Designing a nanobody against a charged helical surface of Cas2

A surface with positive charge on one side, negative charge on the other and little hydrocarbon between them poses an awkward chemical problem. Charged groups are already well solvated, so a binder must repay the cost of displacing their water with well-placed partners. The helical site on the CRISPR-associated endoribonuclease Cas2 from Methylococcaceae was such a surface, and the binder was a nanobody. All structures were computed, and the effect of each substitution on binding was judged by a model's score for the interface, with nothing measured experimentally.

Target sequence: MSHSKTYLICYDIRDPKRLRRVHRVTRDFATQVQFSVFEAALKQAELDELVSQLRDLIDPEVDCIGFYSLTPECQKIQLGKSAALNGLILV

Starting nanobody: DVQLVESGGGLVHPGGSLRLSCAASGRTDDIYSSGWFRQAPGKDREFVAAIRFRGGSTYYADSVQGRFTISRDNDKNSVYLQMNSLKPEDTAVYYCAALDLPVLRDRAEKYEYWGRGTQVTVSS

Predicted complex (target, then binder):
């Protein structure tokens, strides 16, 4: 029985062309939460496909991508630049 | 910049075979997948086949499944379309296309680079 897990996806891509391609791939699987940070609900097959596509795009000597599994109970607090909306929540 | 040049088109009898080639030049490290499309007179451009360069995954239109084979040269600069059991309805200009993402796409608007096409005619 297949089930989804929630992932936070963060990347640091050193080349503008590779960065744009990584962004275009990632947004097909995930919702952007800030620059170079995405959140996704993925089944294992979807995660494997995303990893496969991103592996083809990055330069492993200088780029990095992290996938972090989030529990359903995780607490989220967002502050900062886009926080004209999110900062109101914290006030 | 990427340039694509198709070759191998021609006239062939029904039931015959042709092998199309697509040679890529320029910034070939910018492309990750390729496809073949075709356009018959008075019709819209139609998807034929696609290949992902790494891993070699392929995808075919229903109308050509089992008759056509897309493949890639190990040097990664050429893509081929082997066309077997050709029918008159396969008559079209065949276009090579390339995409700067490692995905299989069957929609022409998703492809960034295009060749000028090669004519294939299947006739008695």

Residues were numbered sequentially along each chain, without an antibody numbering scheme. On the target, K17, R21 and R24 formed the basic side, E49 and D56 formed the acidic side with polar S52 and Q53, and V25 and L57 supplied hydrophobic surface. The nanobody met them with its binding loops, including D30 and Y32 in CDR1, R52 and R54 in CDR2, and D100 through V103 in CDR3. Each variant was made from and compared with the baseline, the best design up to that point.

The variant carrying Y32Q and R54Q ranked far worse than the starting design. Binder Y32 had rested against target R21 and L57, and binder R54 had formed a salt bridge with target D56. The glutamines removed both an aromatic ring and a charge, and the nanobody could no longer be placed with confidence. Either substitution could have been responsible.

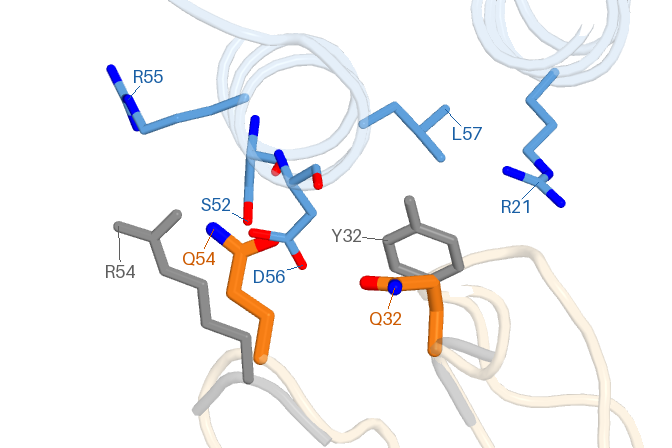
Y32Q and R54Q are laid onto the baseline pose near target R21, S52, R55, D56 and L57, with old side chains in gray, new ones in orange and target residues in blue. Only one of the repeated predictions is pictured each time, with dashes for its possible hydrogen bonds; only those that persist from model to model count as bonds in the text.

L101W, in CDR3, gave a large predicted loss. The leucine had fitted against target R21, R24 and V25, where the hydrocarbon stems of the arginines can serve as nonpolar surface. No reliable pose emerged with tryptophan, whose broad, rigid ring was probably too large for that space.

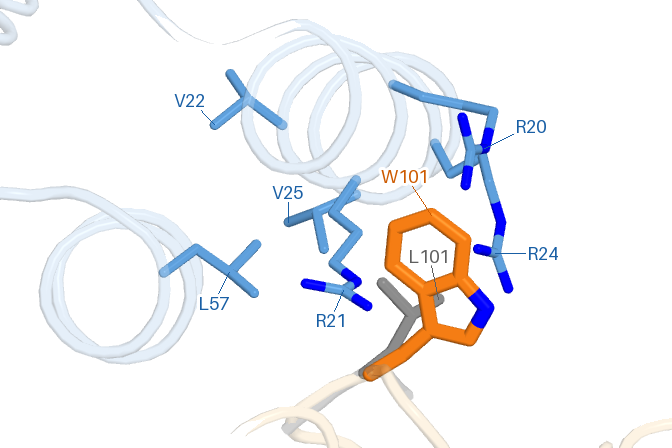
L101W is superimposed on the baseline pose beside target R21, R24, V25 and L57.

Predicted binding was reduced when D100N, L101G and P102S were combined. Binder D100 had made salt bridges with target R21 and R24, L101 had lain against the same arginines, and binder P102 had touched target Q53, D56 and L57. The loop gave up charge, nonpolar bulk and rigidity at once, and its uncertain placement left these effects unresolved.

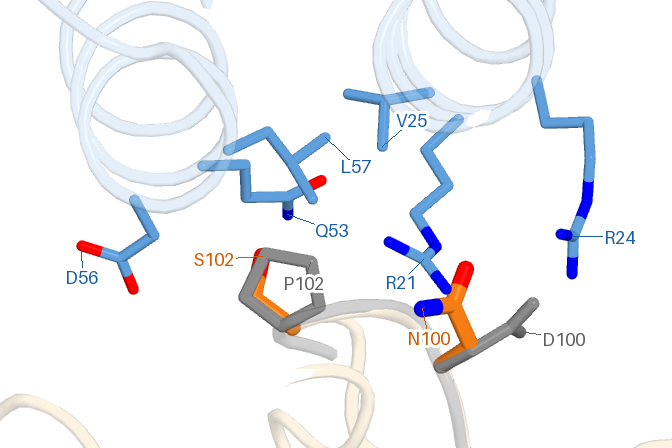
P102S and D100N are overlaid on the baseline pose among target R21, R24, Q53, D56 and L57.

R54K left predicted binding essentially unchanged and was not retained. The lysine still lay against target D56 but lacked the arginine's salt bridge. That ion pair therefore seemed to contribute little, as often happens when the attraction barely repays the loss of water.

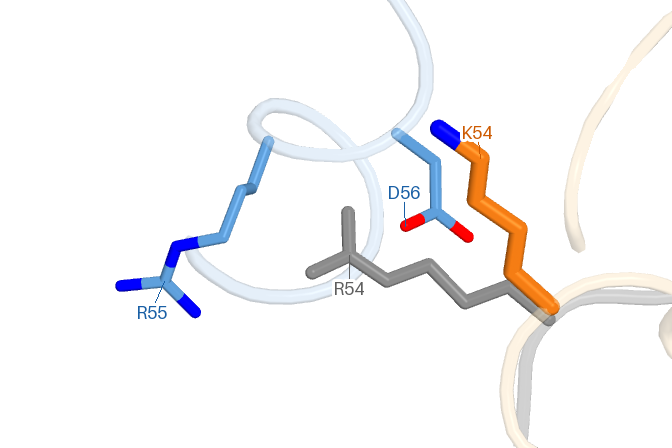
Binder substitution R54K is shown beside the target's R55 and D56.

The Y32N variant was far inferior by the score. Asparagine is short and polar, a poor replacement for a ring spanning target R21 and L57, and it yielded no dependable complex. Because this substitution stood alone, it showed that position 32 mattered, probably because an aromatic face can pack against both arginine and leucine.

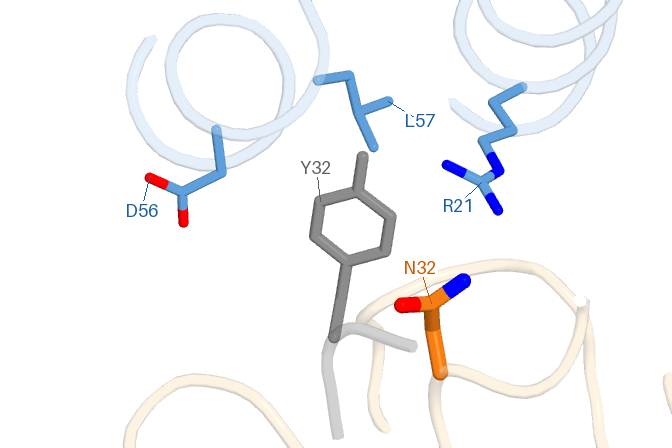
Y32N is shown with target R21, D56 and L57.

Pairing Y32G with D100E produced a large predicted loss. Glycine removed the ring that had covered target R21 and L57, while glutamate kept the charge facing target R21 and R24 but extended it by a methylene group. The binding geometry became uncertain. Loss of the ring may have been sufficient, so the tolerance for glutamate remained unknown.

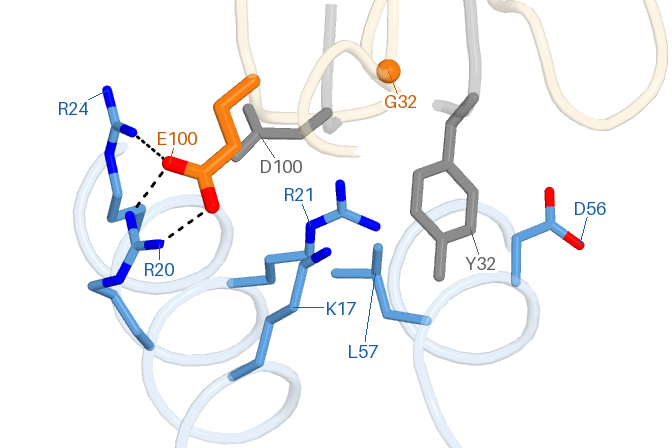
D100E and Y32G appear with target K17, R21, R24, D56 and L57.

A variant with Y32R, R52G and R105G ranked far worse. Binder R52 had formed salt bridges with target E49 and D56, and binder R105 had paired with target D28, interactions that glycine cannot make. Arginine at position 32 also risked repulsion from target R21. With no trustworthy pose, none of these could be singled out.

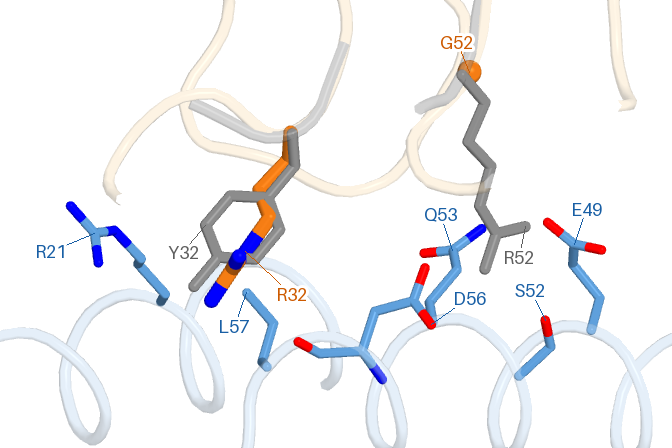
Y32R and R52G are laid onto the baseline pose near target R21, E49, S52, D56 and L57.

Together, D30S, Y32N and R52T greatly reduced predicted binding. Binder D30 had paired with target K17 and R21, so this variant withdrew a complementary charge from each side of the site, as well as the ring at position 32. Its new contacts could not be assigned, and Y32N alone had already caused a large loss.

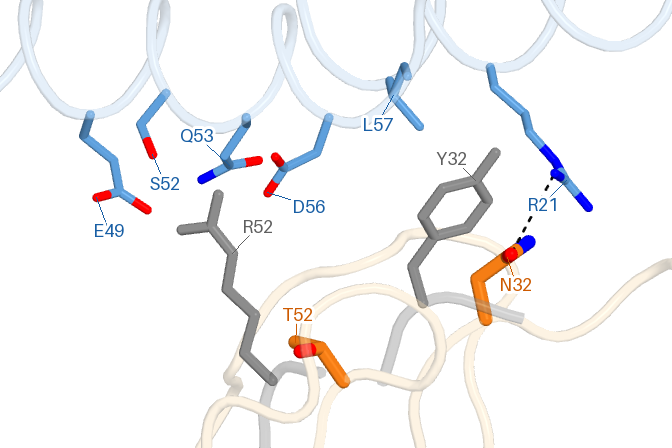
R52T and Y32N are shown among target R21, E49, S52, D56 and L57.

A large predicted loss followed the single substitution D100H. The aspartate had engaged target R21 and R24 through its carboxylate, while its backbone hydrogen-bonded to R21. Histidine is bulkier and usually neutral, and the model found no convincing arrangement for it. The result suggested that these arginines favored a compact, negatively charged partner.

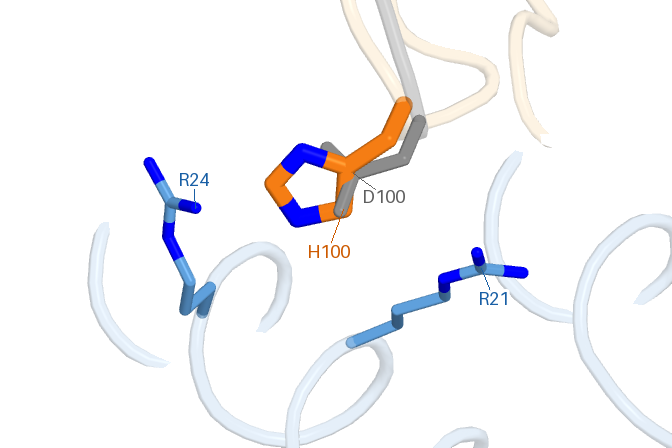
D100H is shown beside target R21 and R24.

D100N with L101Y was also far inferior by the score. Asparagine preserved the shape of aspartate without its attraction to target R21 and R24, and tyrosine put a ring where leucine had met those arginines and target V25. Lost charge and crowding were both plausible causes, but the pose was too uncertain to distinguish them.

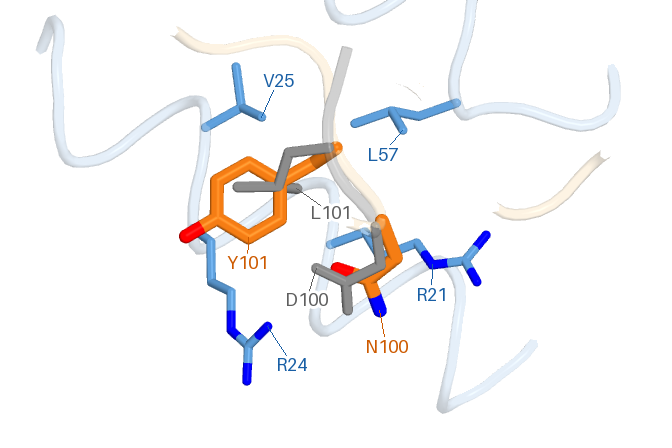
L101Y and D100N appear with target R21, R24, V25 and L57.

On its own, R52N ranked far worse. Besides bridging target E49 and D56, the arginine had hydrogen-bonded to the side chain and backbone of target S52. Asparagine has neither the charge nor the reach to reproduce that network, and no well-defined complex resulted. Binder R52 thus appeared to anchor the acidic side.

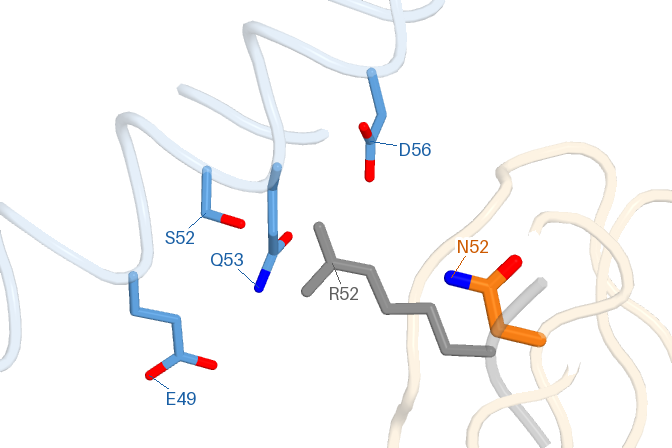
R52N is shown with target E49, S52, Q53 and D56.

Predicted binding was sharply reduced by P102F. Proline had sat against target Q53, D56 and L57 while restricting the CDR3 backbone. Phenylalanine, for which placement was unreliable, may have crowded the helix, loosened the loop or done both.

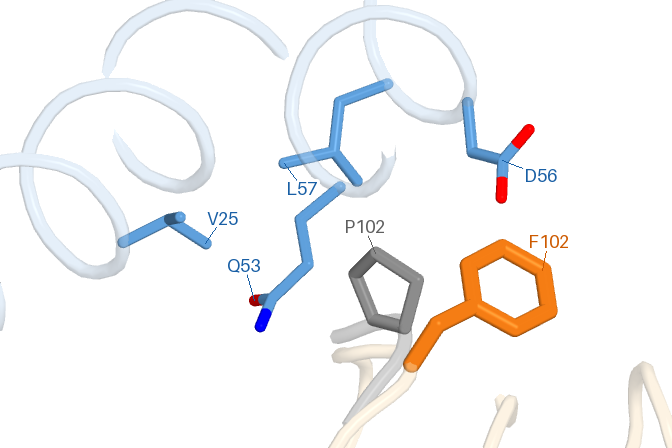
P102F is shown near target V25, Q53, D56 and L57.

G55R, in CDR2, gave a predicted gain and became the baseline. The glycine had made no consistent contact, whereas the arginine reached target S52 and hydrogen-bonded to it. Its positive charge may also have suited the acidic surroundings. Meanwhile, binder R54 lost its salt bridge with target D56, a further sign that this pair was dispensable.

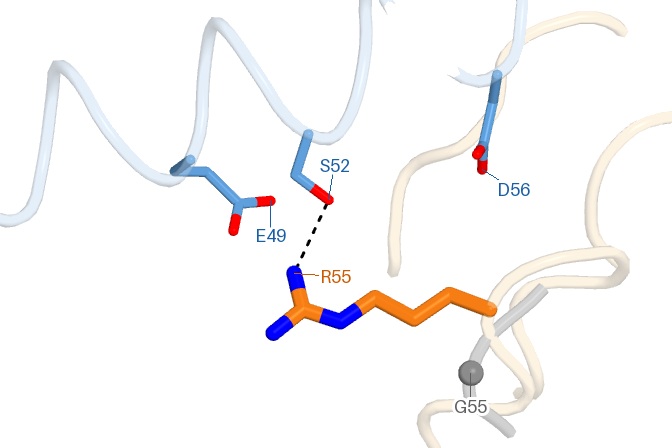
G55R is shown with target E49, S52 and D56.

Against this new baseline, R55P with P102V ranked far worse. Proline at binder position 55 could not supply the hydrogen bond to target S52, and valine replaced the ring that had nestled against target Q53, D56 and L57. Adding a proline to one loop and removing one from another could have reshaped both, although no credible pose was available to confirm it.

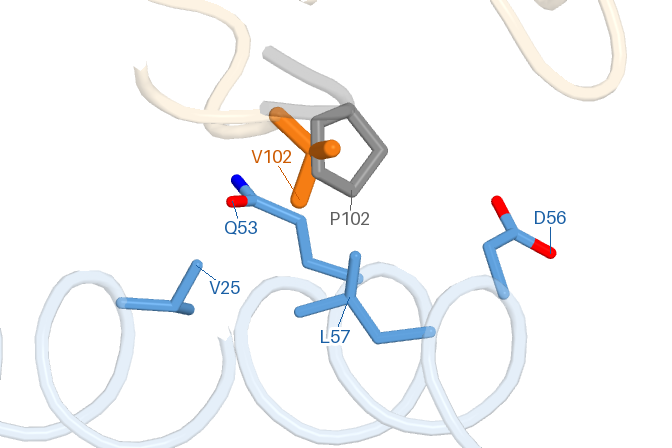
P102V appears beside target V25, Q53, D56 and L57.

The combination of R27K, D100K and P102I brought a large predicted loss. Lysine at binder position 27 preserved a positive charge that had sat near target K17. At position 100 it reversed the charge paired with target R24 in this baseline, while isoleucine replaced the compact proline. Repulsion was a likely contributor, but the complex was poorly defined and no substitution was isolated.

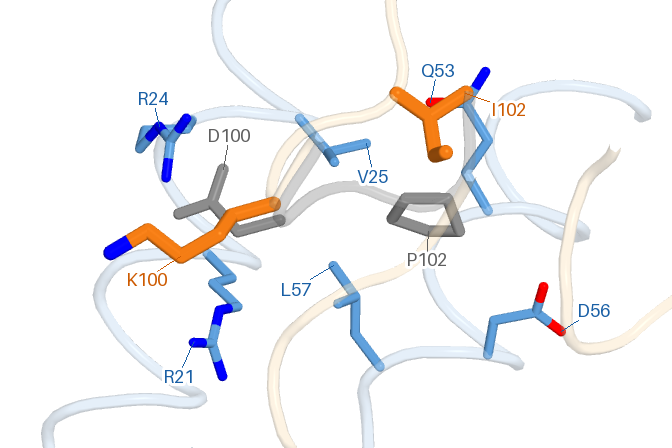
P102I and D100K are superimposed on the baseline pose among target R21, R24, Q53, D56 and L57.

L101W, now in the presence of G55R, was again far inferior by the score. The leucine had lain against target R21 and R24 in this baseline, and tryptophan once more left the nanobody without a secure placement. The added CDR2 contact evidently did not compensate for the presumed misfit in CDR3.

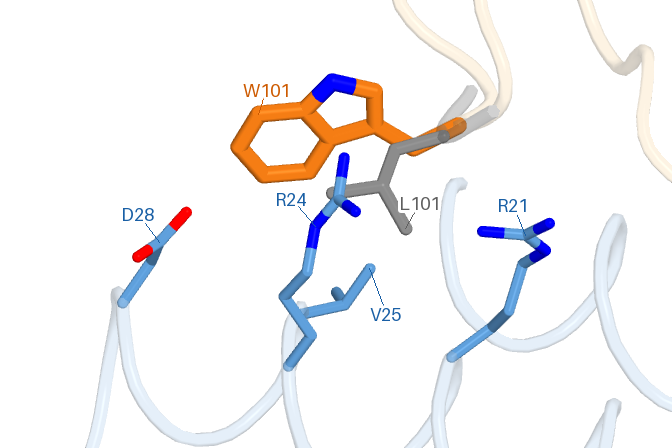
L101W is shown with target R21, R24, V25 and D28.

With F53L, R54K and V103I, predicted binding was improved, and all three entered the baseline. Binder K54 stayed against target D56 and added a hydrogen bond to its backbone. Neither residue at binder position 53 made a persistent contact, and I103 only grazed target Q53, against which valine had packed. The new hydrogen bond may have helped, but R54K alone had been neutral in the starting design, so the gain could be assigned only to the combination.

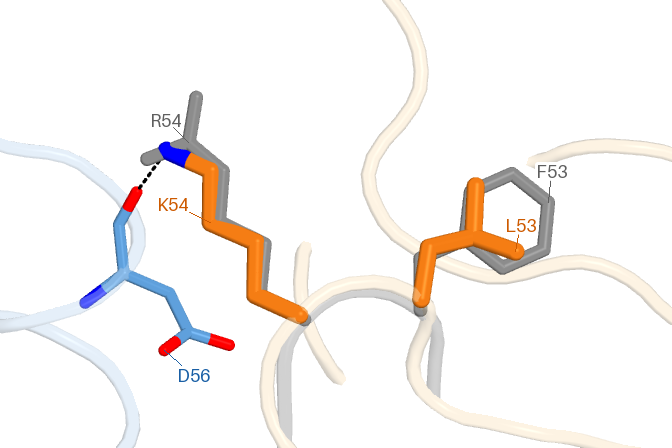
R54K and F53L are shown with target D56.

The variant carrying Y32F and L99E ranked better, and both substitutions were kept. Phenylalanine maintained the packing against target R21 and L57, while giving up a contact with target D56 that tyrosine had made in the preceding baseline. The hydroxyl therefore seemed unnecessary. Neither leucine nor glutamate at binder position 99 engaged the target steadily, and the contacts did not explain the gain.

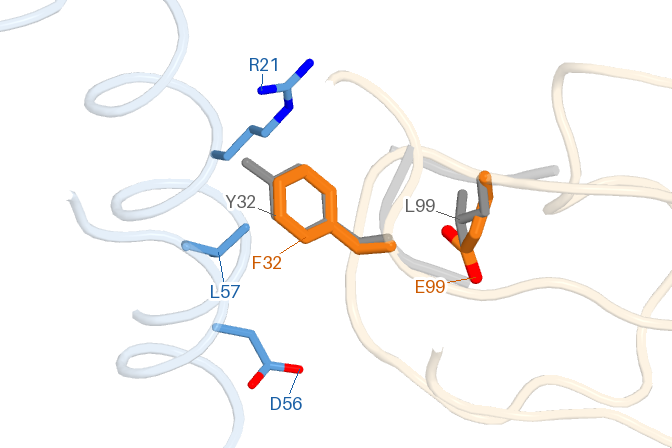
Y32F and L99E appear with target R21, D56 and L57.

This variant was the best overall. It carried Y32F, F53L, R54K, G55R, L99E and V103I and ranked far better than the starting nanobody, although its interface was predicted with only moderate confidence.

Final nanobody: DVQLVESGGGLVHPGGSLRLSCAASGRTDDIFSSGWFRQAPGKDREFVAAIRLKRGSTYYADSVQGRFTISRDNDKNSVYLQMNSLKPEDTAVYYCAAEDLPILRDRAEKYEYWGRGTQVTVSS

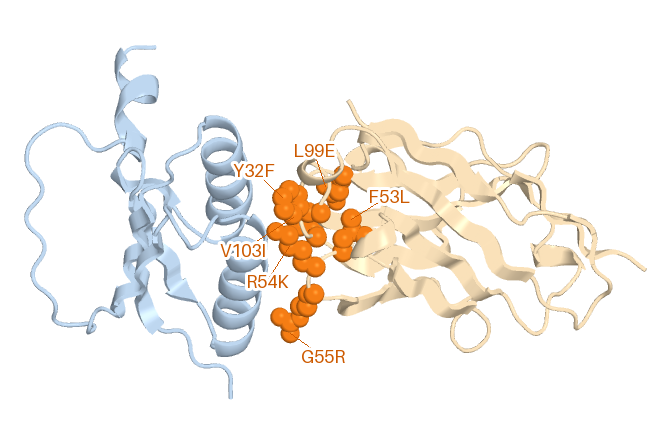
The whole final complex is shown with the target in pale blue, the binder in pale orange and side chains that differ from the start as orange spheres.

The predictions favored a binder that matched each charged side of the site and packed closely between them. On the basic side, this meant aspartate at binder position 100 facing target R21 and R24, accompanied by D30, never tested alone, facing target K17 and R21. On the acidic side, it meant arginine at binder position 52 spanning target E49, S52 and D56, and another at position 55 reaching target S52. Binder position 54 accepted lysine or arginine without needing a salt bridge.

Between the charges, the preferred binder residues were an aromatic at position 32 against target R21 and L57, leucine at 101 against target R21, R24 and V25, and proline at 102 against target Q53, D56 and L57. The changes to avoid, by the same predictions, were removing the charge at 52 or 100, trading the ring at 32 for a small polar side chain, and introducing a large aromatic at 101 or 102.